Q: The target is a phosphoesterase from Lachnospiraceae: MKKILVLSDSHGEVDAMVQAVHLENPDMVIHLGDCMRDATRLKQQCPEIVLEQVPGNCDLSMDVCTRVLLVSGMPIMICHGHEYGVKMGLLGLRLKAEELGVKAVLFGHTHRVFYEDLNGIIYLNPGSIGSPPYEISPSYGILTVDGQNEKIRYDVKYLEDVVC

The starting design is a 68-residue minibinder: MLSPEDRQIRRTAREFIRYARRLLDEGRDIYSPEEIYRLLLRQGLWFLESIERIARKREERRRRGGGQ

Here is the predicted structure of the unmutated complex.
Amino acid sequence: MKKILVLSDSHGEVDAMVQAVHLENPDMVIHLGDCMRDATRLKQQCPEIVLEQVPGNCDLSMDVCTRVLLVSGMPIMICHGHEYGVKMGLLGLRLKAEELGVKAVLFGHTHRVFYEDLNGIIYLNPGSIGSPPYEISPSYGILTVDGQNEKIRYDVKYLEDVVC
Amino acid sequence: MLSPEDRQIRRTAREFIRYARRLLDEGRDIYSPEEIYRLLLRQGLWFLESIERIARKREERRRRGGGQ
């Protein structure tokens, strides 16, 4: 059973990410971009974490930067999402996820929480840990991977609800 | 009486058309013209690759004697 903390769109708010790491004590942290520099600073402050990251649209990368991670033998697609046009819909993500045969897709860019199971593939956007939409608390995602039973569970938490 | 592959192709084509319309109509408020062009081209290529993949599965199923 692996617990993954999923962070996106931090936009300079490293302290919020450190707080989330402390609160959740995850086996792995995935940062989905905007900006990679923030994830580097998180690793500097929390050097013990296992960190994976992808560039976002503010990281000056114009290329498609999709990665597939194997977590307990289960393939998980990660990307920022700007390269798939996720603000207009999830078509590109779905087509790529089906092509790659992954069990989950983690994406960001919209700064809005999203989670659904579409034909056996989980799509999760943790929202923005640093720059959420107006009147919405910073948020992050939790992905629990059970490789033995080939199950993935997901949850999204809002920082104001867990800070005390 | 469409095959599973034919239904998938039809569904995928509808999704691509809907995405393209939204991008051209609403995307102008969000994206530059260059970004719209790149997204449309990229999505179109992925759509065509998906259709080719599905069609290949349909052909493989026919060669093996297909479903009932």

Where do they meet?

A: At a mostly helical site spanning target His82 to Glu99, with the Met62–Val64 loop alongside. Binder helix 1 lies against target Met88, Leu91 and Arg94, while helix 2 runs from target Val64 past Tyr84 to Glu99. All structures and outcomes here come from computation, not measurement. Each variant changes the binder and is compared with the baseline, the best design so far.

Q: Would you expect Leu39Ile to destabilise the complex?

A: Yes, it is likely destabilised. In helix 2, Leu39 rests on target Gly85; with isoleucine, no reliable binding mode emerges. Branching next to the backbone may suit this spot poorly.

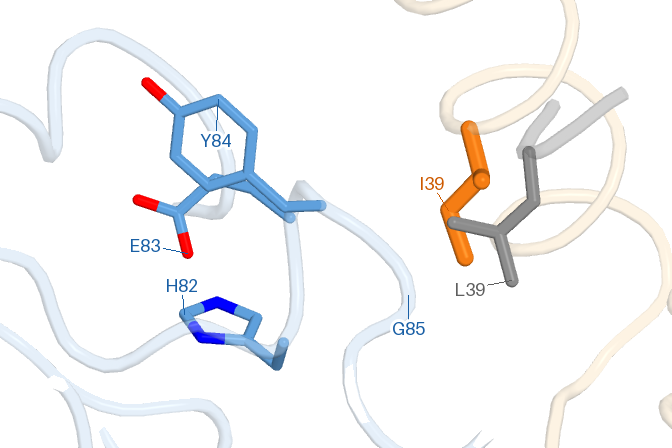
Leu39Ile near target Tyr84 and Gly85, with the old side chain gray, the new one orange and target residues blue. Each close-up shows one of several predicted models, with close polar atoms joined by dashes; the discussion ignores those that don't recur across predictions.

Q: What is the expected affinity change for Phe16Tyr/Arg42Gln?

A: A predicted decrease, with the binder's placement uncertain. Phe16, in helix 1, lies against target Leu91, while Arg42, in helix 2, touches target Val64 and hydrogen-bonds to the Glu83 backbone. Either the added hydroxyl or the shorter, neutral glutamine could be responsible.

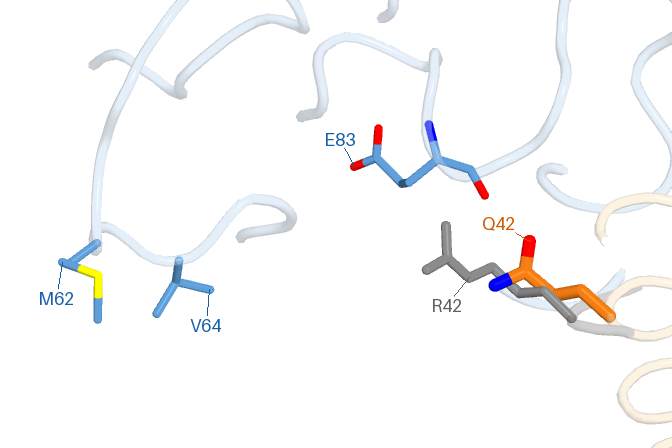
Arg42Gln beside target Met62, Val64 and Glu83.

Q: Does Ile30Phe/Tyr31Lys make a better or a worse binder?

A: A far worse one, by prediction. Ile30, ending helix 1, and Tyr31, in the following loop, only graze the target around Lys87 and Met88. The variant has no dependable pose, and such light contacts do not explain the loss.

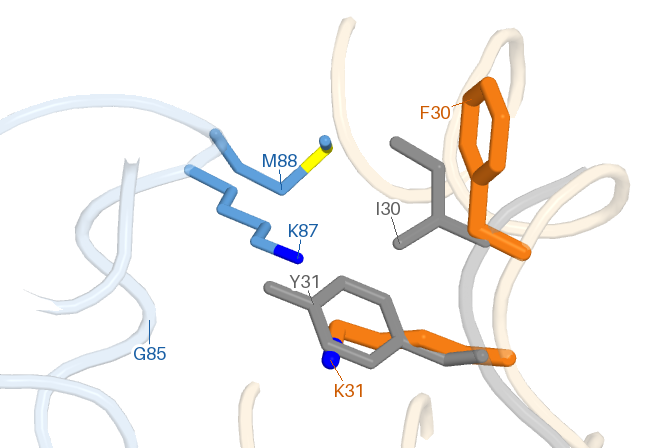
Ile30Phe/Tyr31Lys near target Gly85, Lys87 and Met88.

Q: Is Glu15Gln/Phe47Met likely to destabilise the complex?

A: Yes, probably severely, and no convincing pose remains. Glu15, in helix 1, forms a salt bridge with target Arg94 that neutral glutamine cannot keep. Phe47, in helix 2, only brushes target Leu95, but its share of the loss cannot be separated.

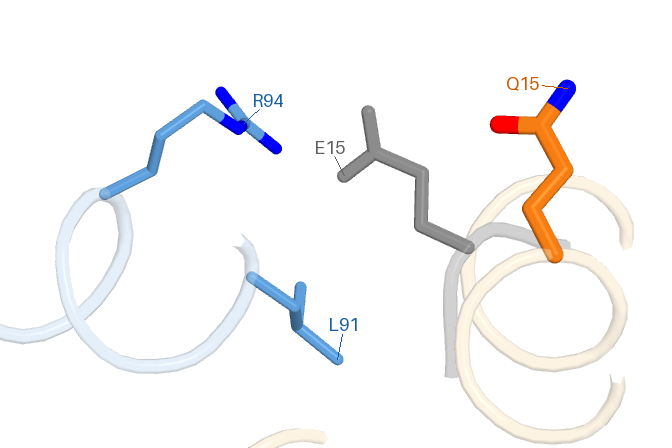
Glu15Gln, overlaid on the baseline pose, beside target Leu91 and Arg94.

Q: How is affinity expected to change with Glu15Lys?

A: A large decrease is predicted, again without a settled pose. Lysine replaces the partner of target Arg94 with a like charge. Both variants at this position fit a need for an acidic side chain.

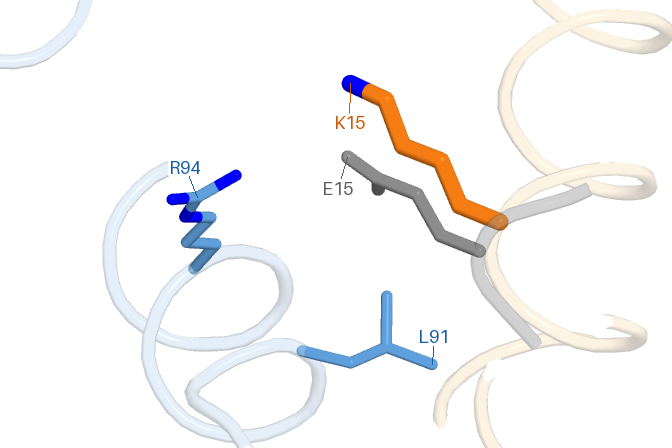
Glu15Lys beside target Leu91 and Arg94.

Q: Is Tyr19Trp/Leu48Met a better or a worse binder?

A: Neither; it is predicted to stay comparable. In helix 1, tryptophan keeps tyrosine's hydrogen bond to the target Gly85 backbone and its packing on Met88 and Gly89, but leaves Leu91. Binder Gln43 loses two hydrogen bonds to the target backbone, and neither residue at 48 steadily touches the target. The baseline stays.

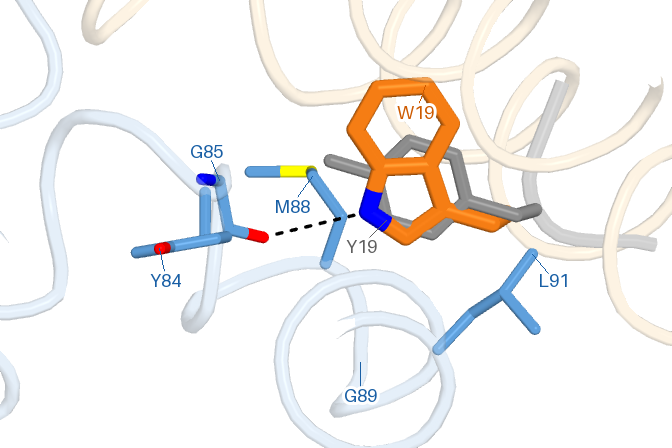
Tyr19Trp among target Gly85, Met88, Gly89 and Leu91.

Q: Would you expect Tyr19Phe to destabilise the complex?

A: No, it is likely stabilised, and this becomes the baseline. The ring loses its hydrogen bond and its contact with target Leu91, but packs on Gly85, Met88 and Gly89. Binder Ile30 gains contact with target Lys87, while binder Arg53 leaves target Glu99. Glycines leave room for a flat ring, and packing seems to matter more here than a hydrogen bond.

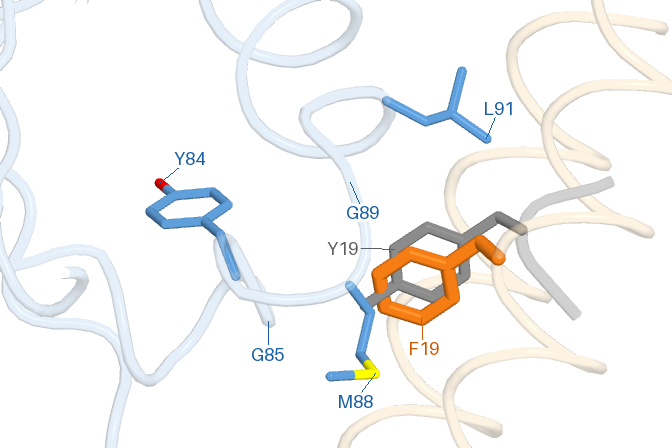
Tyr19Phe among target Gly85, Met88, Gly89 and Leu91.

Q: What affinity change is expected from Leu39Ile on this baseline?

A: A predicted decrease. Leu39 now touches target Met62 as well as Gly85, and isoleucine again leaves the pose unresolved. The two are similarly hydrophobic, so shape probably matters.

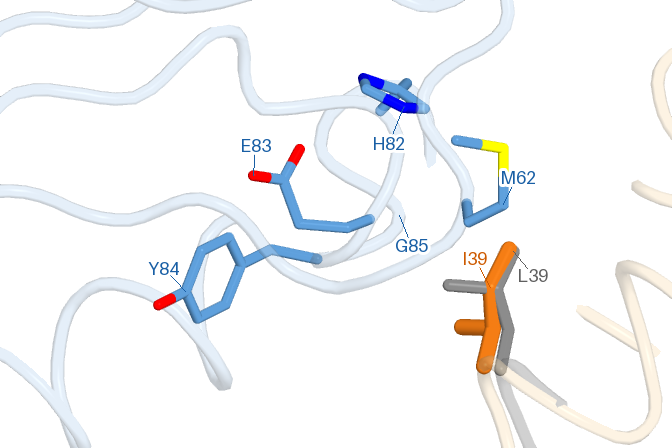
Leu39Ile near target Met62, Tyr84 and Gly85.

Q: Does Trp46Leu/Glu49Arg bind better or worse?

A: Far better, by prediction, and both helix 2 substitutions are carried forward. Leu46 keeps tryptophan's contacts with target Tyr84, Gly92 and Lys96, and adds Leu95. Glu49 sits near the like-charged target Glu99, whereas Arg49 forms a salt bridge with it, despite nearby target Lys96. Binder Arg53 also regains Glu99. Better fit and charge pairing are both plausible causes, and neither is isolated.

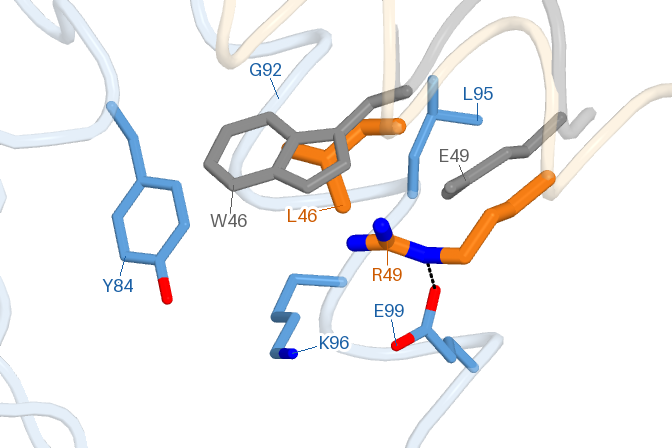
Trp46Leu/Glu49Arg facing target Tyr84, Gly92, Leu95, Lys96 and Glu99.

Q: Should Arg49Trp/Ser50Leu destabilise the complex?

A: Yes, it likely does. Trp49 lies against target Glu98 and Glu99 without the salt bridge, and Leu50 touches target Leu95 as serine does. Other contacts appear, but binder Leu46 loses target Tyr84 and binder Arg53 loses target Glu99. The missing charge or the added bulk could be the cost.

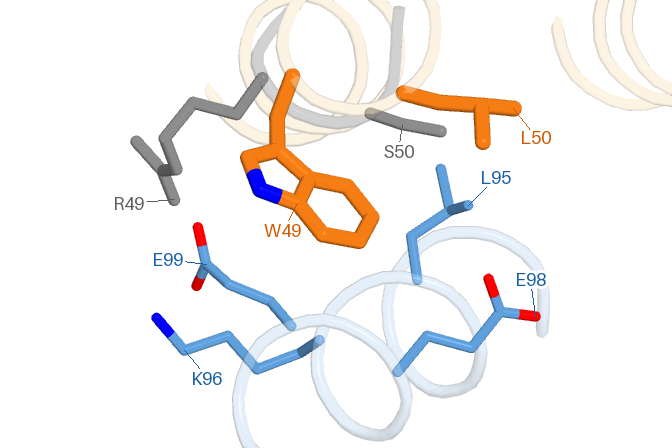
Arg49Trp/Ser50Leu near target Leu95, Glu98 and Glu99.

Q: What is the expected affinity change for Phe19Asp/Leu39Lys?

A: A large predicted decrease, with no trustworthy pose. Both original residues cover target Gly85, and Phe19 also meets Met88. Burying charges in their place is probably costly, though either substitution could dominate.

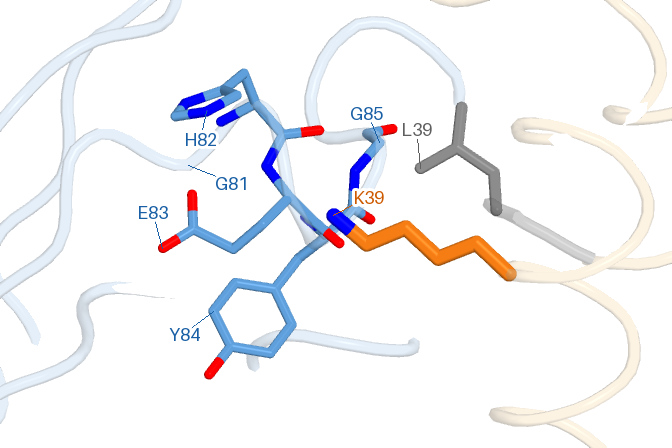
Leu39Lys, overlaid on the baseline pose, near target Glu83, Tyr84 and Gly85.

Q: Does Thr12Phe make a better or a worse binder?

A: The prediction is a far worse one. Both side chains touch target Leu95 from helix 1, but with phenylalanine, binder Ser50 loses Leu95 and binder Arg49 stops packing on target Glu99. The ring may crowd helix 2 away.

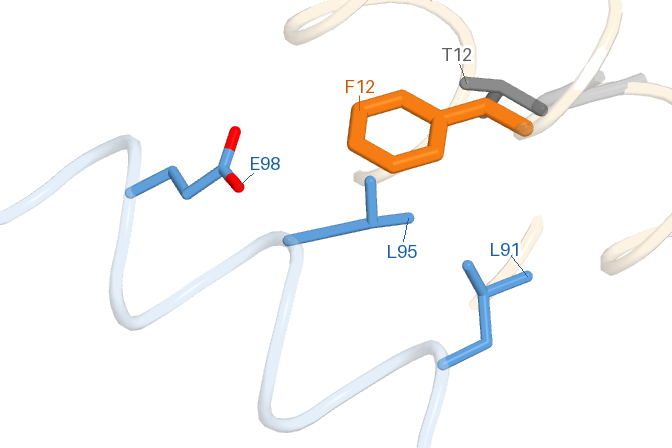
Thr12Phe near target Leu91, Leu95 and Glu98.

Q: Would you expect Gln43Asn/Ser50Ala to destabilise the complex?

A: No, it is likely stabilised, and the pair joins the baseline. Asn43 keeps glutamine's hydrogen bonds to the backbone of target Tyr84 and Gly92, and Ala50 stays on target Leu95. Binder Leu39 gains target Tyr84, while binder Arg49 loses its packing on target Glu99. The shorter amide may fit more snugly, or alanine may better suit the helix and its nonpolar neighbour.

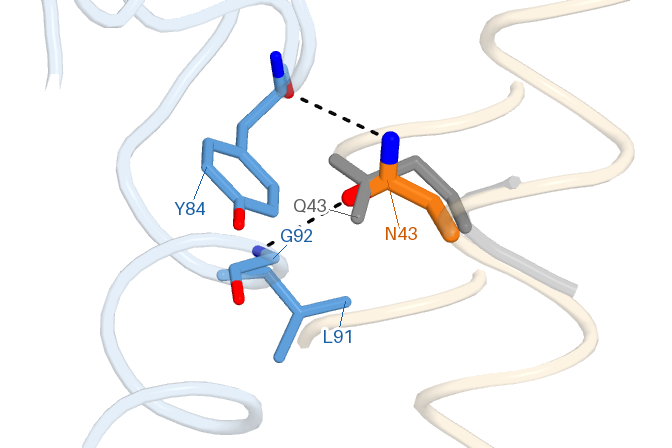
Gln43Asn beside target Tyr84, Leu91 and Gly92.

Q: What should Arg42Leu do to affinity?

A: A large decrease is predicted, and the pose becomes uncertain. Arg42 hydrogen-bonds to the backbone of target Met62 and Glu83 and lies against Val64, Glu83 and Tyr84. Leucine lacks both the reach and the hydrogen-bond donors, which likely explains the loss.

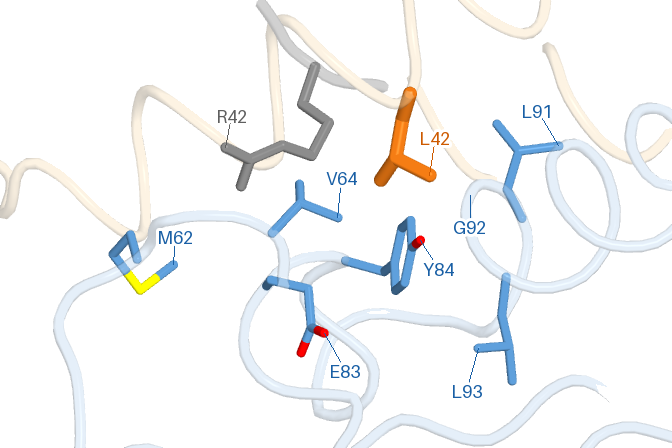
Arg42Leu, overlaid on the baseline pose, near target Met62, Val64, Glu83 and Tyr84.

Q: Is Leu39Ile/Arg42Leu a better or a worse binder?

A: Far worse, by prediction. The binder adopts a different pose: instead of the area around target Met62 and Tyr84, Ile39 meets target Leu69 and Leu70, and Leu42 meets target Val68. These hydrophobic contacts apparently cannot replace the original ones.

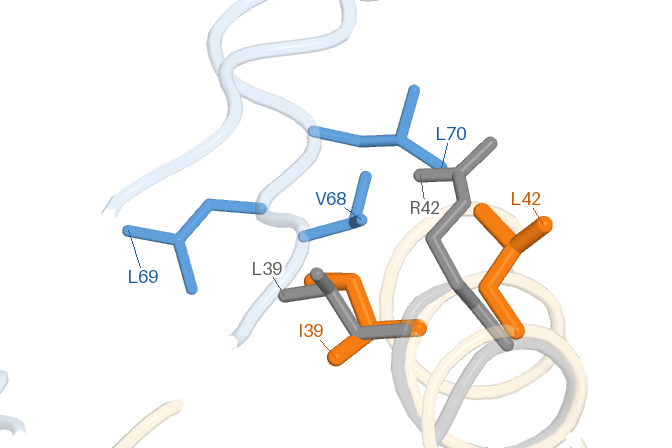
Leu39Ile/Arg42Leu near target Val68, Leu69 and Leu70, with the old binder overlaid on the new pose.

Q: Is Gly27Tyr/Arg53Lys likely to destabilise the complex?

A: Yes, it likely is. Late in helix 1, Tyr27 packs on target Lys87 and Met88, where glycine hardly reaches. In helix 2, however, Lys53 loses arginine's salt bridge with target Glu99, and binder Phe19 and Leu39 shed contacts too. The ring may shift the binder, or lysine may be too short.

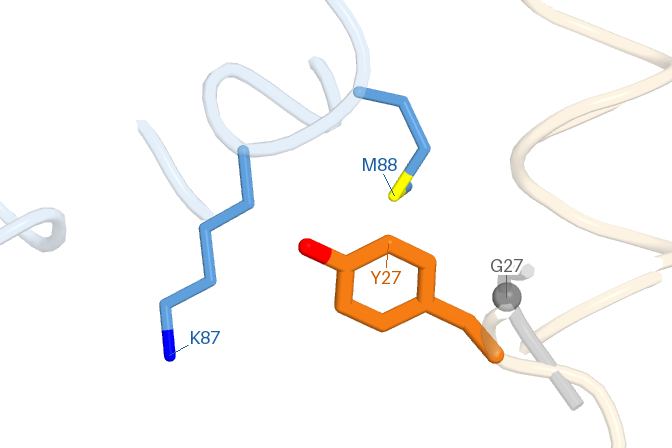
Gly27Tyr beside target Lys87 and Met88.

Q: Which design comes out best overall?

A: The one carrying Tyr19Phe/Gln43Asn/Trp46Leu/Glu49Arg/Ser50Ala, predicted to bind far better than the start, with a confidently modelled interface: MLSPEDRQIRRTAREFIRFARRLLDEGRDIYSPEEIYRLLLRNGLLFLRAIERIARKREERRRRGGGQ

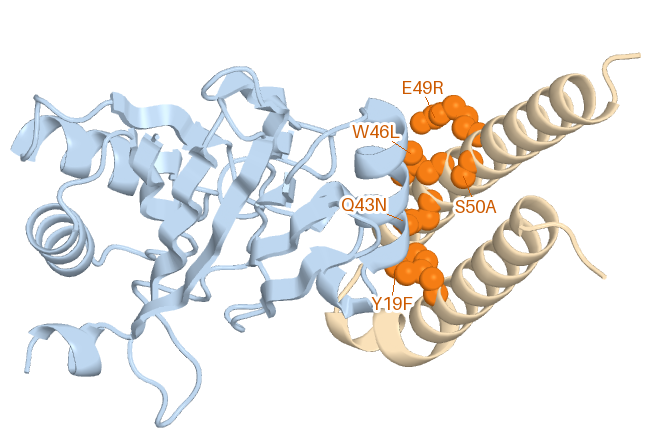
The final complex, with the target pale blue, the binder pale orange and side chains that differ from the start as orange spheres.

Q: What does this target want from a binder?

A: The predictions favor a nonpolar centre flanked by polar anchors. Binder Phe19 and Leu39 cover the target around Gly85, Phe16 meets target Leu91, and Leu46 lies between target Tyr84 and Leu95, with small residues at binder positions 12 and 50. Binder Arg42 and Asn43 hydrogen-bond to the target backbone. Charges are complementary: binder Glu15 faces target Arg94, and binder Arg49 and Arg53 face target Glu99, although the evidence for 16, 43, 46, 49, 50 and 53 comes only from paired substitutions.

The predictions argue against isoleucine at 39, a large ring at 12, charges at the 19 and 39 pair, and giving up the acid at 15 or the arginine at 42.